The target is a DUF6314 domain-containing protein from Paracoccaceae, possibly a single domain of it. Its sequence is: MTAPQALSDFLGTWDIERRIDSDRPGQGGRFRGTATISARESGALYHEKGRLMLPDGTGFLAERRYHWSADGTGGIAVRFDDGRPFHRIGLGAPGARDDHLCAADMYRVAYGFSRWPLWQSRWQVTGPAKDYLMVSDYRRSAASDLS

The binder is a 126-residue nanobody, numbered sequentially rather than by an antibody scheme. It starts as: QVQLVESGGGLVQAGGSLRLSCAASGRTSEIGAFGWFRQAPGKEREIVGAIELRGRDKYYADSVRGRVTISRDYAQNTVYLQMNSLKPEDTAVYYCAAAVDEFLFGPLFERGYFYWGQGTQVTVSS

Predicted structure:
Amino acid sequence: MTAPQALSDFLGTWDIERRIDSDRPGQGGRFRGTATISARESGALYHEKGRLMLPDGTGFLAERRYHWSADGTGGIAVRFDDGRPFHRIGLGAPGARDDHLCAADMYRVAYGFSRWPLWQSRWQVTGPAKDYLMVSDYRRSAASDLS
Amino acid sequence: QVQLVESGGGLVQAGGSLRLSCAASGRTSEIGAFGWFRQAPGKEREIVGAIELRGRDKYYADSVRGRVTISRDYAQNTVYLQMNSLKPEDTAVYYCAAAVDEFLFGPLFERGYFYWGQGTQVTVSS
Repeated sequence: MTAPQALSDFLGTWDIERRIDSDRPGQGGRFRGTATISARESGALYHEKGRLMLPDGTGFLAERRYHWSADGTGGIAVRFDDGRPFHRIGLGAPGARDDHLCAADMYRVAYGFSRWPLWQSRWQVTGPAKDYLMVSDYRRSAASDLS
Repeated sequence: QVQLVESGGGLVQAGGSLRLSCAASGRTSEIGAFGWFRQAPGKEREIVGAIELRGRDKYYADSVRGRVTISRDYAQNTVYLQMNSLKPEDTAVYYCAAAVDEFLFGPLFERGYFYWGQGTQVTVSS
């Protein structure tokens, strides 16, 4: 079985292809980039960078960071840059799910590991002014261990 | 209620640099994102870039890619837009805006920004 068992299984550089789908105008897009998950003294830094394209062809450089750490129960605690909890990734199974409530908006995530080291995150975001699905497909970058 | 005040605009020669500041006051704990927008004469207002505060997601429009950096001073509730290698096409009124929407691509959509500053003029001469 190839599902990830520990935070260390994620270390390295990942190519990302991401799509954002919505029935609401202006809430869709596509992203292509990389995520580097780098070991730190107390966990790892998730750092992604890439290009976002809106349906009208407008493009943006996009970047985000999260802190990942082992949670002592076989999972990964994901935190925002300021240290506040975001969500958890349960490991040892082909998938994981969690929720994050922010004001009136609900952020539901599902991770899929059944094709590891190909993996997917799937964010369903619903709220008064939001309704979109964001799917990110990850694959190891060809040069991740050689750089 | 959130109030936003921009500063740092002015006249600069092409190739020069400016740093714009946006000071936020009031109920700032509700802010999830800051956006920088600009409007040139006769054109629609456009996003320049944005920062989502929880995850430090950052977005920069292609028109300014590689020339701008958004940063934040948590202690002073201030967001900066550093602009380098300025071009006459960057001439515009620049606006700071704030939204409660703080995740993923929400900060790219003008409709989510409820609080706006009065704007600061940037003029780039050739």

The site spans strands and neighbouring loops. Initially, binder K58 and Y60 form backbone hydrogen bonds with target E63 and L61, while the binder's CDR3 covers hydrophobic side chains, including target I20, L52 and F60. All structures and outcomes here are computed predictions, with no binding measurements behind them. Each candidate is compared with the baseline, the best design so far.

Q: What is the predicted binding consequence of F103S with L104Y in CDR3?

A: Improvement. The pose shifts: position 103 leaves target F86 and Y107 for target Q27, while position 104 keeps target M134 and trades target W123 for I20 and Y132. Binder R54 gains a backbone hydrogen bond with target R84. A smaller residue beside a larger aromatic may seat the loop better, though neither edit is tested alone. Both carry forward.

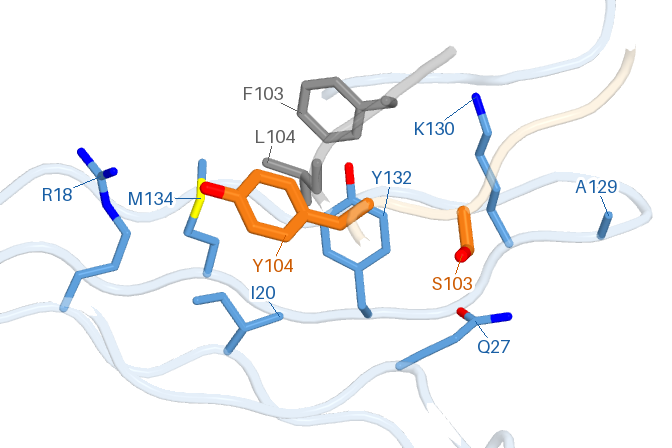
F103S and L104Y near target I20, Q27 and Y132, with the old binder overlaid on the new pose (old side chains gray, new orange, target blue). The close-ups each come from a single predicted structure, whose polar contacts are dashed; the discussion ignores those that don't recur across predictions.

Q: After F105S and L108I in CDR3, does predicted binding go down?

A: Yes, sharply. Binder F105 lies against target I20, L52, L54 and the Q27–G29 loop, whereas serine only grazes target Q27 and L52. Binder I108 keeps target F60 and adds L54. Losing the ring probably uncovers hydrophobic surface, but either edit could be costly. The baseline stays.

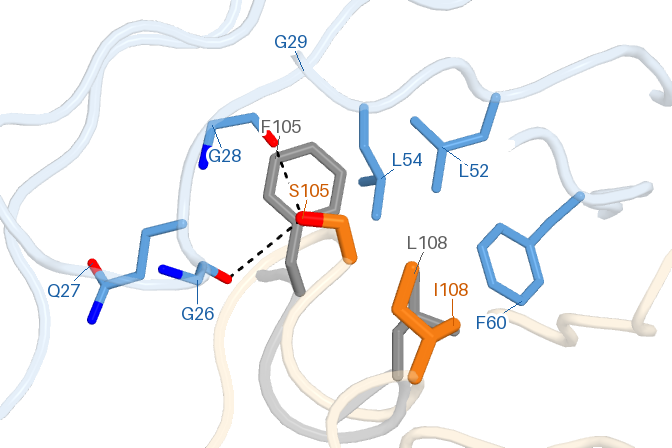
F105S and L108I beside target Q27, L52, L54 and F60.

Q: Does R54I in CDR2 with Y104D in CDR3 represent an improvement?

A: No, a predicted regression. Binder R54 hydrogen-bonds with target R84 and Y107 and rests against target F80 and C102; the shorter, nonpolar isoleucine hardly reaches this patch. Binder D104 hydrogen-bonds to target Y132 but gives up target I20 and M134. Either loss could matter, and neither edit is kept.

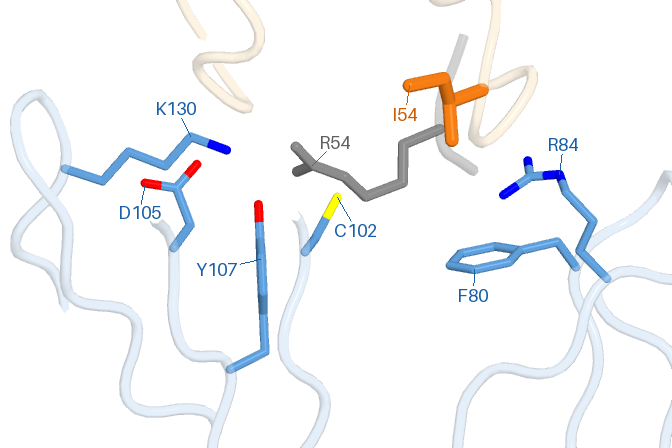
R54I near target F80, R84, C102 and Y107.

Q: Any binding benefit from F105M with L108P in CDR3?

A: None; the pair is a large predicted liability. The pose shifts, and binder M105 sits against target F86, Y107, W123 and M134, away from the phenylalanine's patch. Binder P108 still meets target F60, but proline restricts the backbone and may help distort the loop. Both edits are dropped.

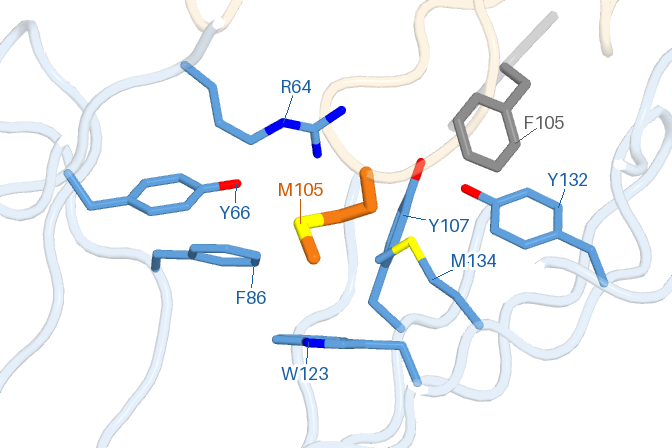
F105M near target F86, Y107, W123 and M134, with the old binder overlaid on the new pose.

Q: What does D101R in CDR3 do to predicted binding?

A: Improvement. Binder D101 sits near target D105, which is also negative. Arginine makes no lasting contact, so relief of repulsion is the likely explanation. The gain comes even though binder Y104 loses target Y132 and M134, and binder F105 loses target L52. D101R joins the baseline.

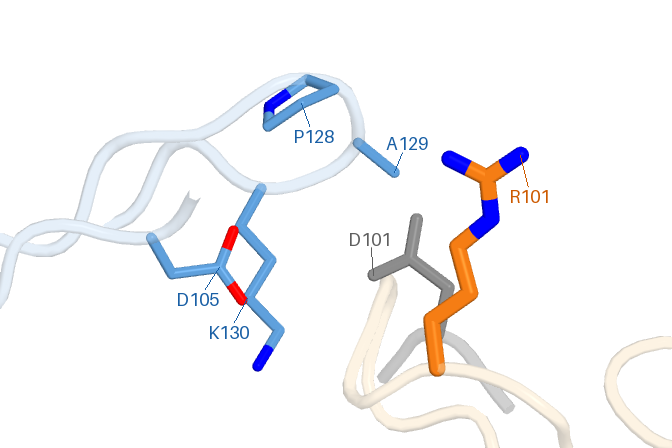
D101R near target D105, P128, A129 and K130.

Q: With G55H and Y59D in CDR2, is binding expected to fall?

A: Yes, steeply. In the baseline, binder G55 skims target R65, F80 and R84, and binder Y59 lies against target L52 and A62. This candidate cannot be placed reliably, so its contacts are unknown. Crowding at 55 or a charge against nonpolar surface at 59 are possible causes. The baseline holds.

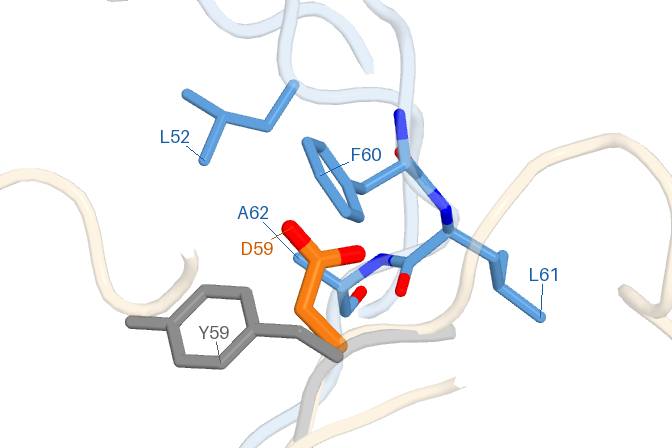
Y59D overlaid on the earlier design's pose, near target L52, F60, L61 and A62.

Q: Is Y59K in CDR2 with S103D in CDR3 an improvement?

A: No, a large predicted regression. Binder K59 keeps target L52 and A62 but brings positive charge near target R64. Binder D103 reaches target K130 and hydrogen-bonds to target Y132, yet the pose shifts and binder R54 loses its hydrogen bonds. Repulsion may contribute, though the edits are not separated. Neither stays.

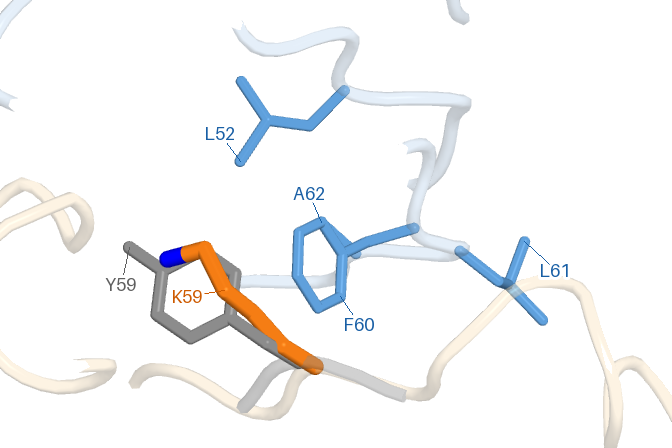
Y59K beside target L52, F60, L61 and A62.

Q: Any binding benefit from G55P in CDR2?

A: None; it is a predicted liability. Proline, like glycine, only brushes the target, but neighbouring binder R54 loses its hydrogen bonds with target R84 and Y107. Glycine may permit a backbone shape that positions this arginine, and it remains in the baseline.

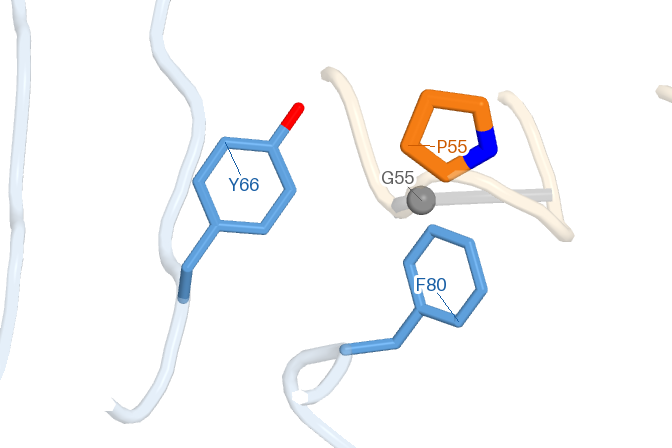
G55P near target Y66 and F80.

Q: What is the predicted effect of E102D with F109K in CDR3?

A: None. Binder position 109 exchanges packing against target G26 and L54 for a salt bridge with target D56. Binder D102 approaches the like-charged target D105, whereas E102 has no stable contact. Gains and losses may cancel, and the baseline is unchanged.

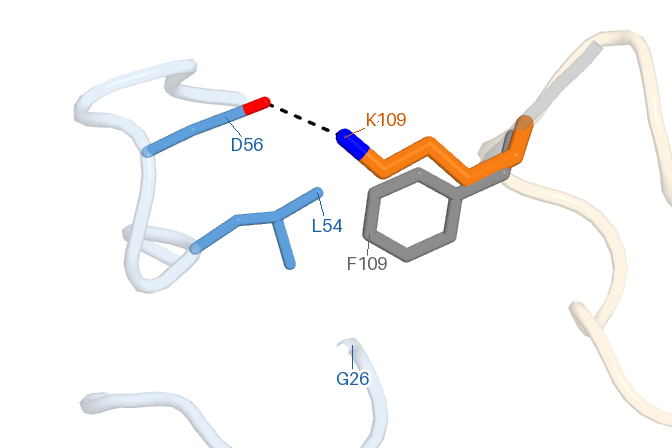
F109K near target G26, L54 and D56.

Q: After L108I alone in CDR3, does predicted binding go down?

A: Yes, by a lot. Isoleucine keeps target F60 and adds L54, but the pose shifts, and binder R54 loses its hydrogen bonds and nears the positive charge of target R84. Branching closer to the backbone may fit poorly here, displacing distant contacts. This edit could also explain much of the earlier decline alongside F105S. Leucine stays.

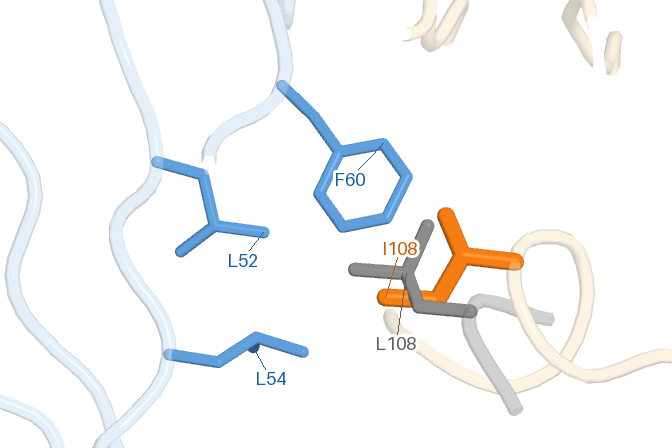
L108I beside target L52, L54 and F60.

Q: Does R54F in CDR2 represent an improvement?

A: No, a predicted regression. Phenylalanine retains target F80, C102 and Y107 and adds target F86 and H100, but the hydrogen bonds with target R84 and Y107 disappear. Broader packing apparently cannot replace arginine's polar character. The edit is discarded.

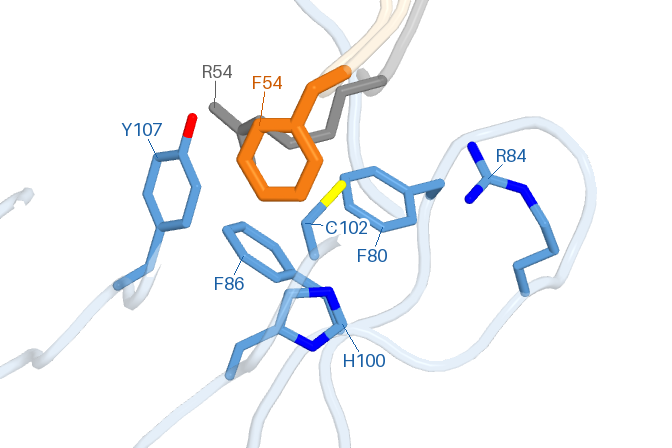
R54F among target F80, F86, H100, C102 and Y107.

Q: Any binding benefit from Y59N in CDR2 with E102Q in CDR3?

A: None; this is a major predicted liability. Binder N59 scarcely reaches target L52 and A62, which tyrosine covers, and binder Q102 only grazes target K130. The pose shifts, taking binder R54 off target C102 and Y107. Lost ring packing is a plausible cause, though E102Q may contribute. Neither is kept.

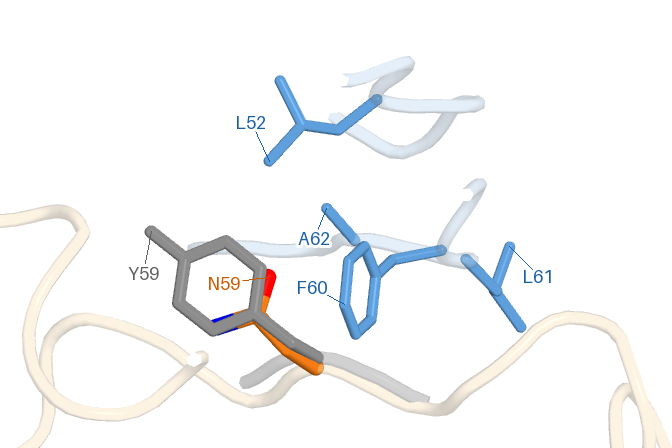
Y59N near target L52, F60, L61 and A62.

Q: What is the predicted consequence of G106T with G112N in CDR3?

A: Improvement. Neither position contacts the target consistently, before or after. Elsewhere, binder E102 gains target A103 and a hydrogen bond to the backbone of target A104, and binder Y104 gains a backbone hydrogen bond with target K130. Binder R54 loses its hydrogen bond to target Y107, and binder R56 its salt bridge with target D82. Replacing flexible glycines may steady the loop, although the contacts cannot establish this. Both edits carry forward.

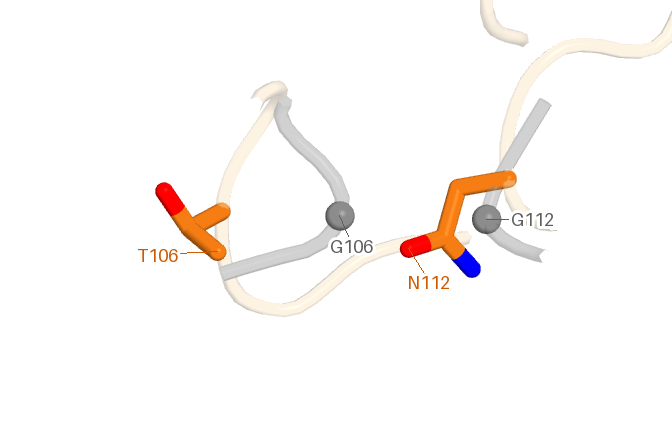
G106T and G112N, with no target residue near enough to draw.

Q: With R101L in CDR3, is binding expected to go down?

A: Yes, it is predicted to fall. Binder R101 only brushes target A103, while leucine settles against target K130. Binder Y104 regains target I20 and Y132, but the new hydrogen bonds from binder E102 and Y104 vanish. Arginine may support that loop arrangement indirectly, and it stays.

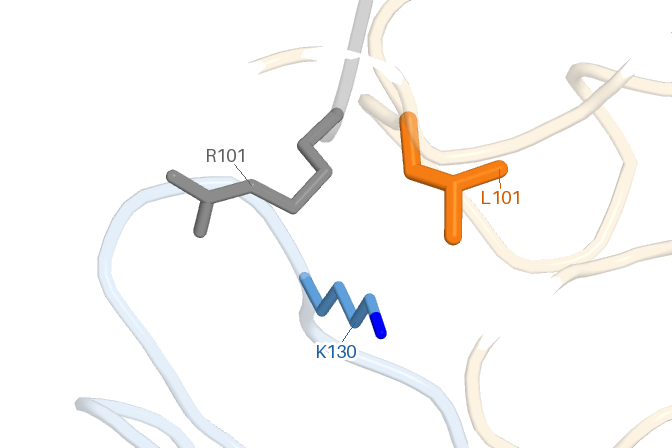
R101L near target K130, with the old binder overlaid on the new pose.

Q: Is Y59M in CDR2 with L108R in CDR3 an improvement?

A: No, a large predicted regression. Binder M59 keeps target L52 and A62, and binder R108 keeps target F60 and adds L52, while binder E102 loses target A103 and A104. A charge on hydrophobic surface or the missing ring could be responsible. Both edits are dropped.

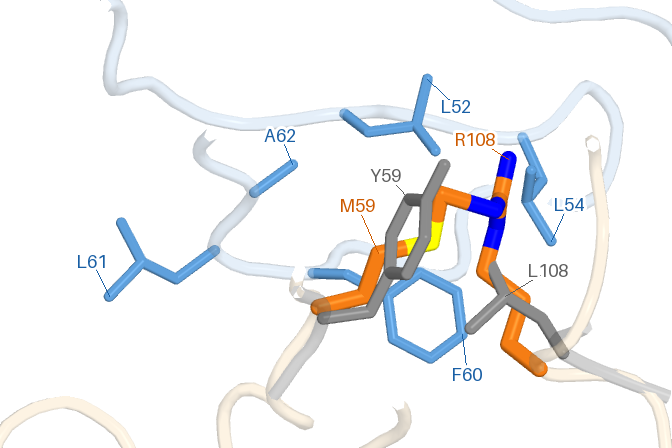
Y59M and L108R near target L52, F60 and A62.

The best design carries D101R, F103S, L104Y, G106T and G112N. It is predicted to bind far better than the start, with a confidently modelled interface. Its sequence is: QVQLVESGGGLVQAGGSLRLSCAASGRTSEIGAFGWFRQAPGKEREIVGAIELRGRDKYYADSVRGRVTISRDYAQNTVYLQMNSLKPEDTAVYYCAAAVRESYFTPLFERNYFYWGQGTQVTVSS

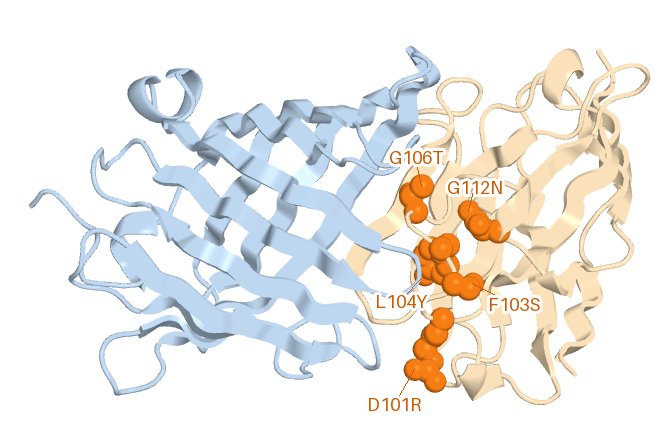
The final complex, with the target pale blue, the binder pale orange and the edited side chains as orange spheres.

The predictions favor a binder whose K58 and Y60 pair through their backbones with target E63 and L61, and whose D62 forms a salt bridge with target R51. Around target L52, L54 and F60, they favor binder Y59 and L108; even isoleucine at 108 is costly. Binder F105, finally against target Q27 and Y132, also appears worth keeping, although it and Y59 are only changed in paired edits. Binder position 109 tolerates lysine, at least alongside E102D.

Elsewhere on the binder, the predictions favor arginine at 54 and 101, glycine at 55, small S103 paired with aromatic Y104, and polar T106 paired with N112. They argue against an acid at 101 near target D105, proline at 55, charges at 59 or 108, and extra packing that comes at the expense of the hydrogen bonds positioning the loops.